The binder covers a face of a Methylobacterium DUF6894 domain-containing protein where an exposed, acidic strand edge runs beside a helix, with hydrophobic side chains between them. The binder is a nanobody, and both chains are numbered sequentially, without an antibody numbering scheme.

Target: MAERYYFRLSSDGETIEDEVGVLAASIAQAEAEALVLIEEFRRAGELPDAGEGWRMEIHDGAGTVLRTLRLS

Starting nanobody: QVQLVESGGGLVQAGGSLKVSCAASGRTNTRLAMAWFRQAPGKEREFVSGIGPFGKTYYADSVKGRFTISRDNTKNTVSLQMDSLKPEDTAVYYCAATSNLYLDYGDPDYYRYWGQGTQVTVSS

Computed backbone of the complex, before any changes:
């Protein structure tokens, strides 16, 4: 059964919140989607250079963080 | 939960300049993607310019080189400097914002929050 997962980019009290999220069959599928988004941001020149301390958190609808990915 | 307030619209002669601004308020502990759209009478709303949460800027081909989008140091406030204005730039200019990580800045359905618009009129 598919569930909706949400993405948040975080660094030192700053966030970039994804209010839409993705519908995925599993947390593993949601993680694959997050990796695609990170690469798209990198290719578009959106991401800051390495060493900025940003991470991607994947959370469920209740706000529970299920995965944390580094952007480096 | 985010409210957008535009300012700076008005009447200007062709070839002139105008600056419109948009302030976002409400739950603002997150950086927003923000954009300007415009709509002339009888036309569909069209993308003008956008700025991503990390500061990357985007422009429609029709305004590239004439318009400059910027975000001020307080975050979540953006301005659009419009130079070399033409009568075809006459429209209601709308500020839009979203907290969405997909990179689809030209699609109005990408944006969740919208201002009420400010009229820009360019006379010949």
């Amino acid at each position: 059964m598919a569930e909706r997962y949400y993405f948040r980019l975080s660094s030192d009290g700053e966030t970039i919140e994804d209010e839409v999220g993705v519908l995925a069959a599993s947390i593993a599928q949601a993680e694959a989607e997050a990796l695609v988004l990170i690469e798209e941001f990198r290719r578009a020149g959106e991401l800051p250079d390495a060493g900025e301390g940003w991470r991607m958190e994947i959370h469920d609808g209740a706000g529970t963080v299920l995965r944390t990915l580094r952007l480096s | 939960q985010v409210q957008l307030v535009e300012s700076g619209g008005g009447l200007v002669q062709a070839g002139g300049s105008l600056k419109v601004s948009c302030a976002a308020s409400g739950r603002t502990n997150t950086r927003l993607a923000m954009a300007w759209f415009r709509q002339a009478p009888g036309k569909e709303r069209e993308f003008v310019s956008g700025i991503g949460p990390f500061g990357k800027t985007y422009y429609a081909d029709s305004v590239k080189g004439r318009f400059t989008i910027s975000r001020d140091n307080t975050k979540n406030t953006v301005s659009l400097q419009m130079d070399s204005l033409k009568p075809e730039d006459t429209a209601v200019y709308y500020c839009a914002a979203t907290s969405n990580l997909y990179l689809d800045y030209g699609d109005p359905d990408y944006y969740r929050y919208w201002g009420q618009g400010t009229q820009v009129t360019v006379s010949s």

The structures are computed, so every effect on binding is a prediction rather than a measurement. Each mutant is built on and compared with the incumbent, the best design so far.

## Mutant 1: Y102R

Binder Tyr102, in CDR3, packs against target Val22 and Leu37. With arginine, predicted binding is about the same, and the starting design remains the incumbent. Arg102 only grazes target Val20 and Gly21, so the original packing seems dispensable.

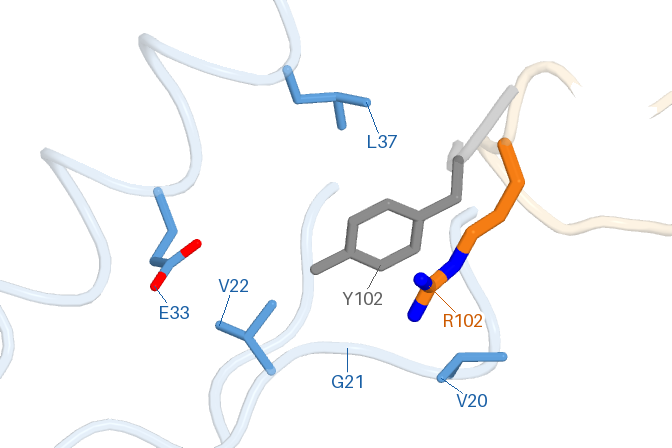
Y102R near target Val20, Gly21, Val22 and Leu37, with the old side chain gray, the new one orange and target residues blue. The close-ups each come from a single predicted structure, whose polar contacts are dashed; some don't hold up in repeat predictions, and the text doesn't count them.

## Mutant 2: Y102W

Tryptophan replaces the same tyrosine over target Val22 and Leu37. The model finds no real change. The larger ring also reaches target Val36 and Glu40, but binder Leu103 loses Glu40, which may offset the gain.

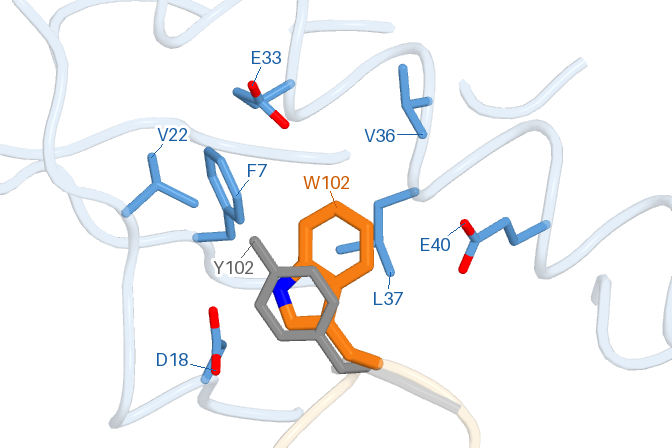
Y102W beside target Val22, Val36, Leu37 and Glu40.

## Mutant 3: F54P

Binder Phe54, in CDR2, touches target Leu9, Ile16, Phe41, Glu46, Pro48 and Trp54. Proline is predicted to destabilize the complex. No reliable pose emerges, possibly because proline restricts the loop's backbone.

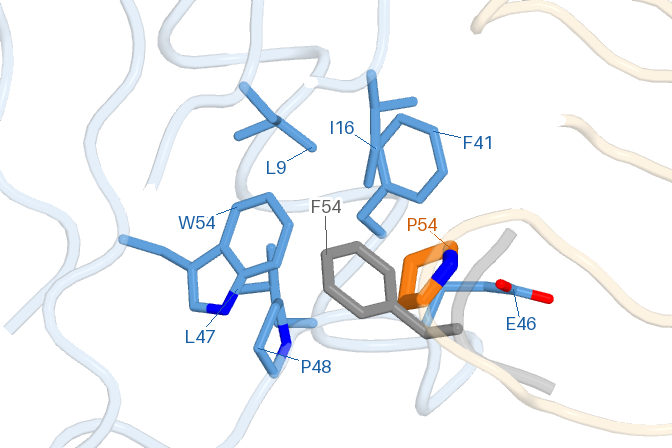
F54P amid target Leu9, Ile16, Phe41 and Trp54.

## Mutant 4: L103G

In CDR3, Leu103 rests on Glu40 and Phe41 of the target helix. The glycine mutant is expected to be a weaker binder. Its placement is uncertain, but removing the side chain plausibly uncovers target Phe41 and loosens the loop.

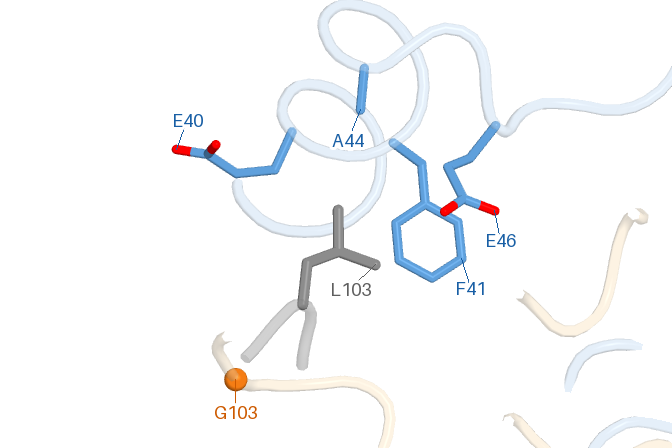
L103G beside target Glu40 and Phe41.

## Mutant 5: Y58N

Tyr58 of CDR2 hydrogen-bonds to target Glu46. Asparagine makes the nanobody less likely to bind, by the model. There is no trustworthy structure to inspect, though asparagine is probably too short to reach that carboxylate.

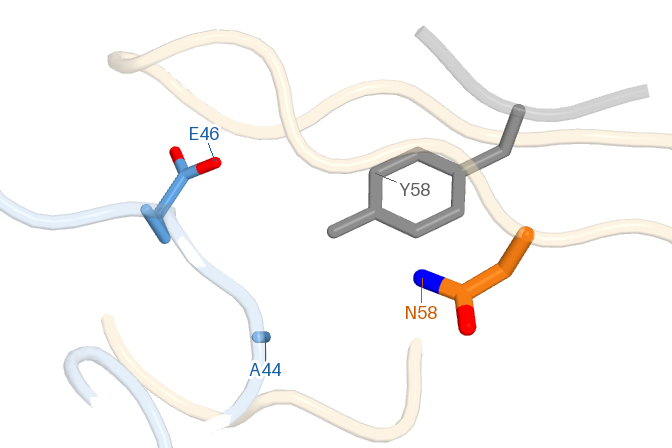
Y58N near target Ala44 and Glu46.

## Mutant 6: Y105W

CDR3's Tyr105 also hydrogen-bonds to target Glu46. Tryptophan leaves the prediction essentially level. It makes no consistent target contact, suggesting that this hydrogen bond is expendable. Elsewhere, binder Pro53 gains target Phe41, while binder Thr30 and Leu103 lose target Glu17 and Glu40, respectively.

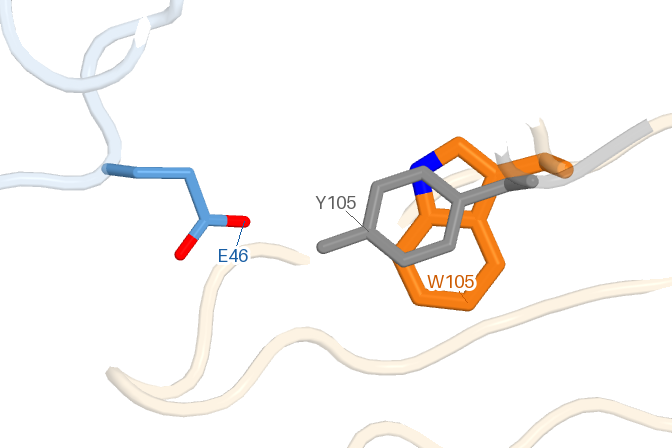
Y105W next to target Glu46.

## Mutant 7: P53R

Binder Pro53, in CDR2, leans on target Ile16. The arginine mutant is neither a better nor a poorer predicted binder. Arg53 keeps that packing, presumably through its aliphatic stem. Binder Leu103 gains target Glu46, but binder Thr30 loses its hydrogen bonds to the strand and Phe54 leaves target Phe41.

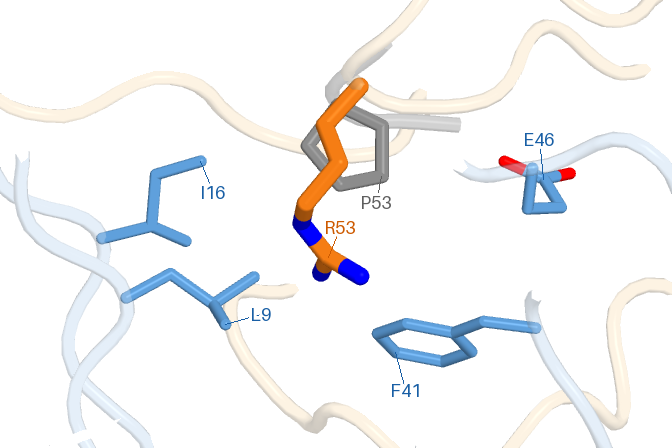
P53R near target Ile16, Phe41 and Glu46.

## Mutant 8: S99D

Ser99 of CDR3 hydrogen-bonds to the backbone of target Glu17, and both packs and pairs backbones with target Glu19. Aspartate gives a poorer predicted binder. The model cannot settle on a pose, and repulsion from the acidic strand is a likely cause.

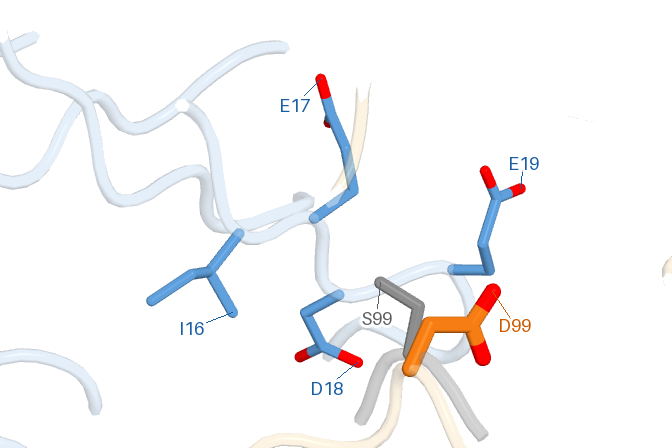
S99D beside target Glu17, Asp18 and Glu19.

## Mutant 9: S99N

The same serine, against target Glu17 and Glu19, becomes asparagine. Expected binding holds steady. Asn99 loses the Glu17 bond but keeps the Glu19 contacts and adds a hydrogen bond there. Since asparagine and aspartate are similar in size, charge probably explains their different results.

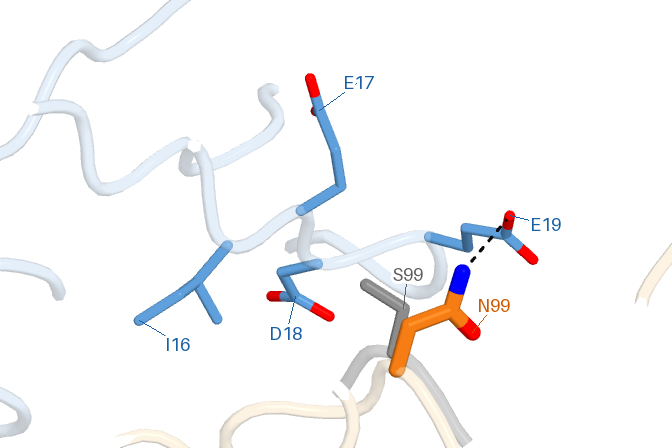
S99N beside target Glu17, Asp18 and Glu19.

## Mutant 10: L103I

Binder Leu103, lying on target Glu40 and Phe41, is exchanged for its isomer. By the model, this mutant is less likely to bind. Its pose is unresolved. Isoleucine is similarly hydrophobic but branches nearer the backbone, so the position appears to need leucine's shape.

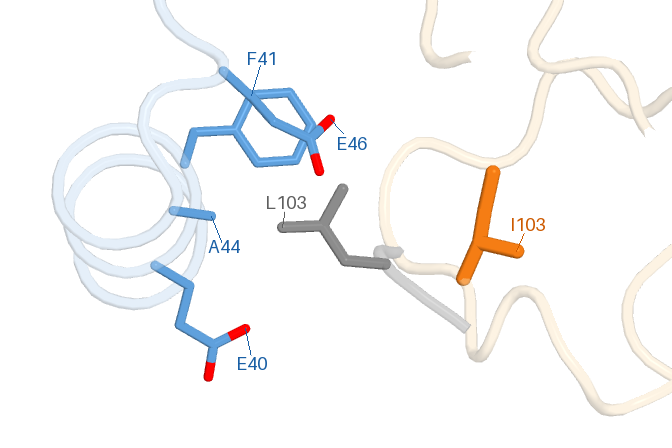
L103I near target Glu40 and Phe41.

## Mutant 11: F54Y

This substitution adds a hydroxyl to binder Phe54, whose ring sits among target Leu9, Ile16, Phe41, Glu46, Pro48 and Trp54. A weaker binder is expected. No dependable complex results, perhaps because the hydroxyl is crowded or buried without a partner.

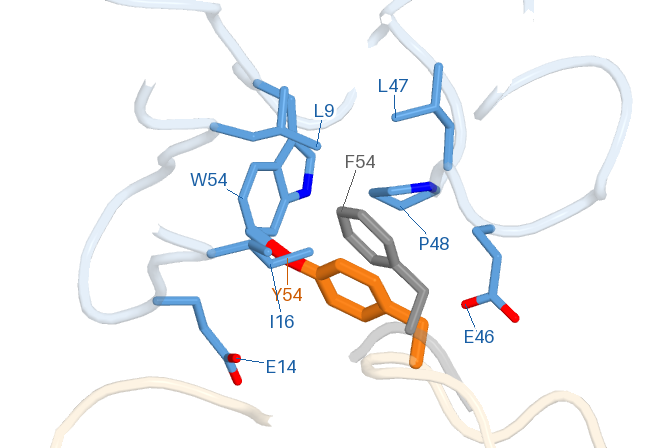
F54Y amid target Leu9, Ile16, Pro48 and Trp54.

## Mutant 12: K56P

Lys56 in CDR2 lies against target Glu46. The model predicts that proline destabilizes the complex. The docking is unclear, but the substitution both constrains the backbone and removes a positive charge near an acidic residue.

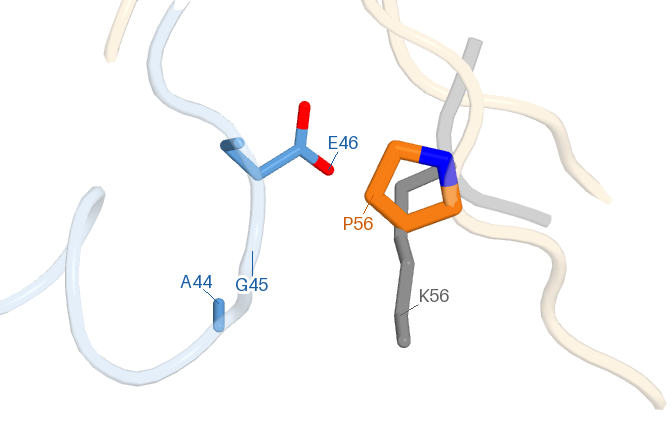
K56P by target Ala44, Gly45 and Glu46.

## Mutant 13: R31K

Arg31 in CDR1 forms a salt bridge with target Glu14, pairs backbones with Thr15 and packs on Ile16. Lysine makes little predicted difference. It reproduces all these interactions, so either long, basic side chain seems to serve.

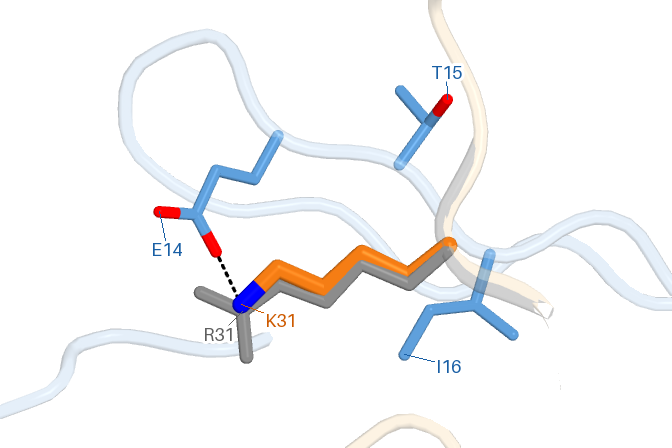
R31K along target Glu14, Thr15 and Ile16.

## Mutant 14: K56G

Glycine now replaces binder Lys56, the neighbor of target Glu46. The result is a poorer predicted binder, with no convincing pose. Because flexible glycine and rigid proline both do worse, loss of the lysine side chain is the simplest shared explanation.

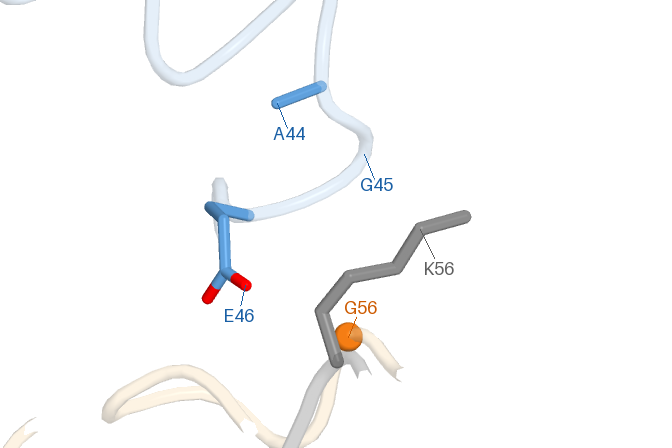
K56G by target Ala44, Gly45 and Glu46.

## Mutant 15: P53F

Still on the starting design, binder Pro53, which touches target Ile16, becomes phenylalanine. This is expected to be a far stronger binder, and it becomes the incumbent. Phe53 spans target Ile16 and Phe41, probably covering hydrophobic surface between strand and helix that proline and arginine leave open.

Target Glu46 gains packing from binder Leu103 and Tyr105 while losing it from Lys56. Binder Ser99 loses its backbone pairing with target Glu19, and Leu103 leaves target Glu40.

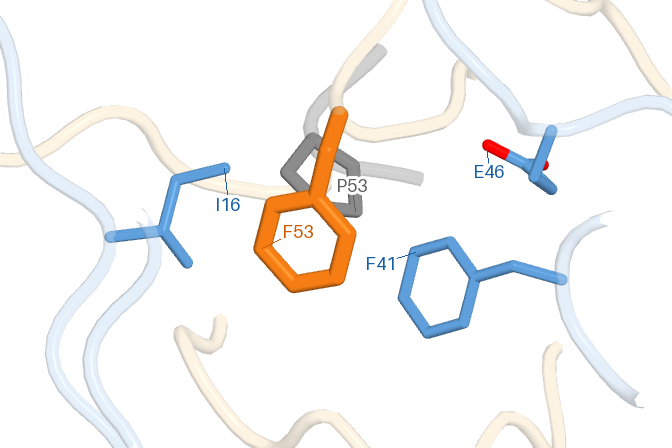
P53F with target Ile16, Phe41 and Glu46.

## Mutant 16: Y102Q

In the P53F incumbent, binder Tyr102 packs only on target Leu37. Glutamine leaves the modeled complex about as stable, and is not kept. It maintains the Leu37 contact, further evidence that this position needs no aromatic ring.

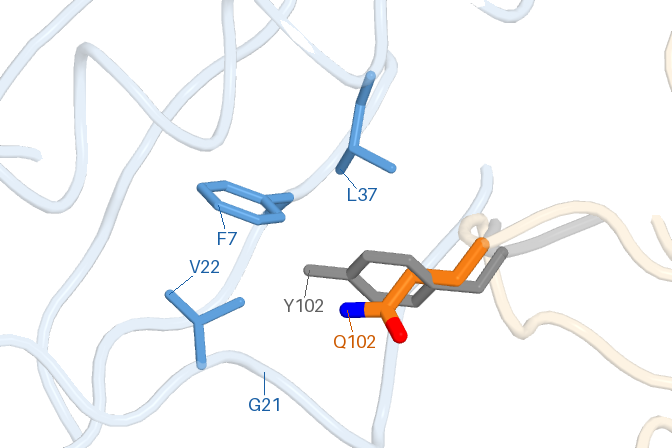
Y102Q near target Val22 and Leu37.

## Mutant 17: F54Y

Tyrosine is tried again, now beside Phe53, where binder Phe54 contacts target Leu9, Ile16, Phe41, Pro48 and Trp54. The mutant is far less likely to bind, by the model. Again there is no credible pose, and the bulkier neighbor may leave even less room for a hydroxyl.

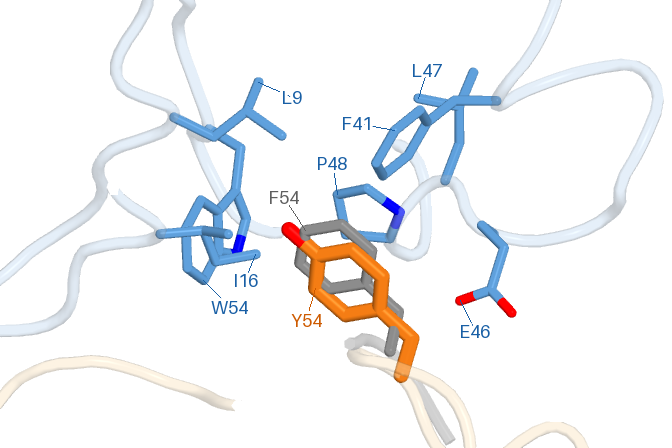
F54Y among target Leu9, Ile16, Phe41 and Trp54.

## Mutant 18: L101F

Leu101 of CDR3 sits against target Leu9, Asp18, Leu37 and Phe41. Phenylalanine is predicted to stabilize the complex, making P53F + L101F the incumbent. The ring keeps those partners and adds target Phe7, Arg8, Ile16, Glu17 and Met56, while its backbone hydrogen-bonds to Asp18. It probably fills the groove between strand and helix more completely.

Binder Ser99 regains its pairing with target Glu19, and binder Asn100 and Tyr102 pack on target Val20. Binder Arg31 loses its bond to target Thr15, and Phe54 parts from target Phe41.

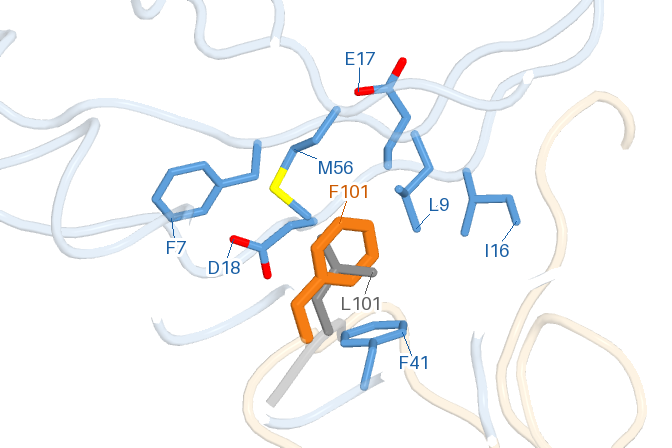
L101F among target Phe7, Leu9, Ile16, Asp18, Phe41 and Met56.

## Mutant 19: F54G

Binder Phe54, now touching target Leu9, Ile16, Pro48 and Trp54, loses its side chain altogether. The mutant is a better predicted binder and takes over as incumbent. The backbones of Gly54 and Phe53 both hydrogen-bond to target Glu46, and binder Asn29 and Arg31 gain bonds to target Thr15. Among the losses is binder Tyr105's bond to Glu46.

With Phe53 and Phe101 covering the hydrophobic patch, the ring may be redundant, and glycine may let the loop turn its backbone toward Glu46. Proline would restrict that movement, and tyrosine keeps the bulk. Glycine is tested only in this background, so its benefit may depend on the earlier substitutions.

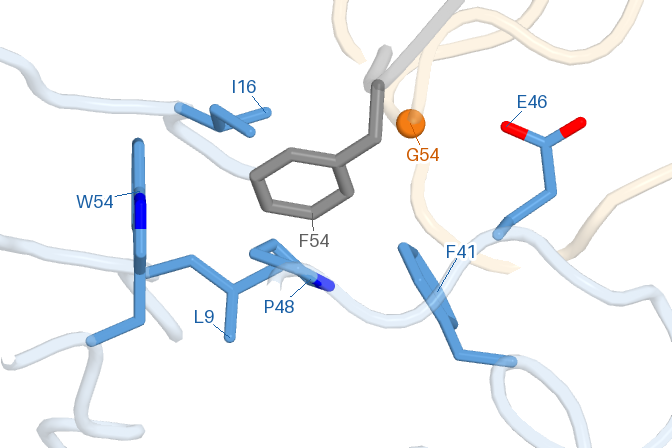
F54G near target Ile16, Glu46, Pro48 and Trp54.

## What the target wants

The best design is P53F + F54G + L101F. It is expected to be a far stronger binder than the start, and its interface is modeled with confidence.

Final nanobody: QVQLVESGGGLVQAGGSLKVSCAASGRTNTRLAMAWFRQAPGKEREFVSGIGFGGKTYYADSVKGRFTISRDNTKNTVSLQMDSLKPEDTAVYYCAATSNFYLDYGDPDYYRYWGQGTQVTVSS

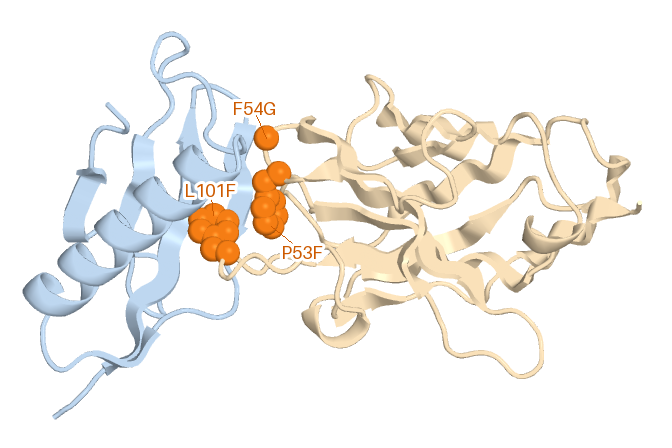
The final complex, with the target pale blue, the binder pale orange and the changed side chains as orange spheres.

The predictions favor phenylalanines at binder positions 53 and 101, covering the hydrophobic patch around target Ile16 and Phe41, with leucine at 103 also resting on Phe41. Once those rings are present, glycine is preferred at 54, where the backbone can engage target Glu46. Binder Lys56 and Tyr58 are worth keeping beside the same target loop.

Along the acidic strand, the model favors keeping a basic residue at binder position 31, facing target Glu14, and a small, neutral, polar one at 99. Binder Thr30, Arg112 and Tyr113 also hold this strand, although none is varied here. Position 102 is permissive, and 105 accepts tryptophan.

The substitutions to avoid, by these predictions, are aspartate at 99, proline or tyrosine at 54, proline or glycine at 56, asparagine at 58, and glycine or isoleucine at 103.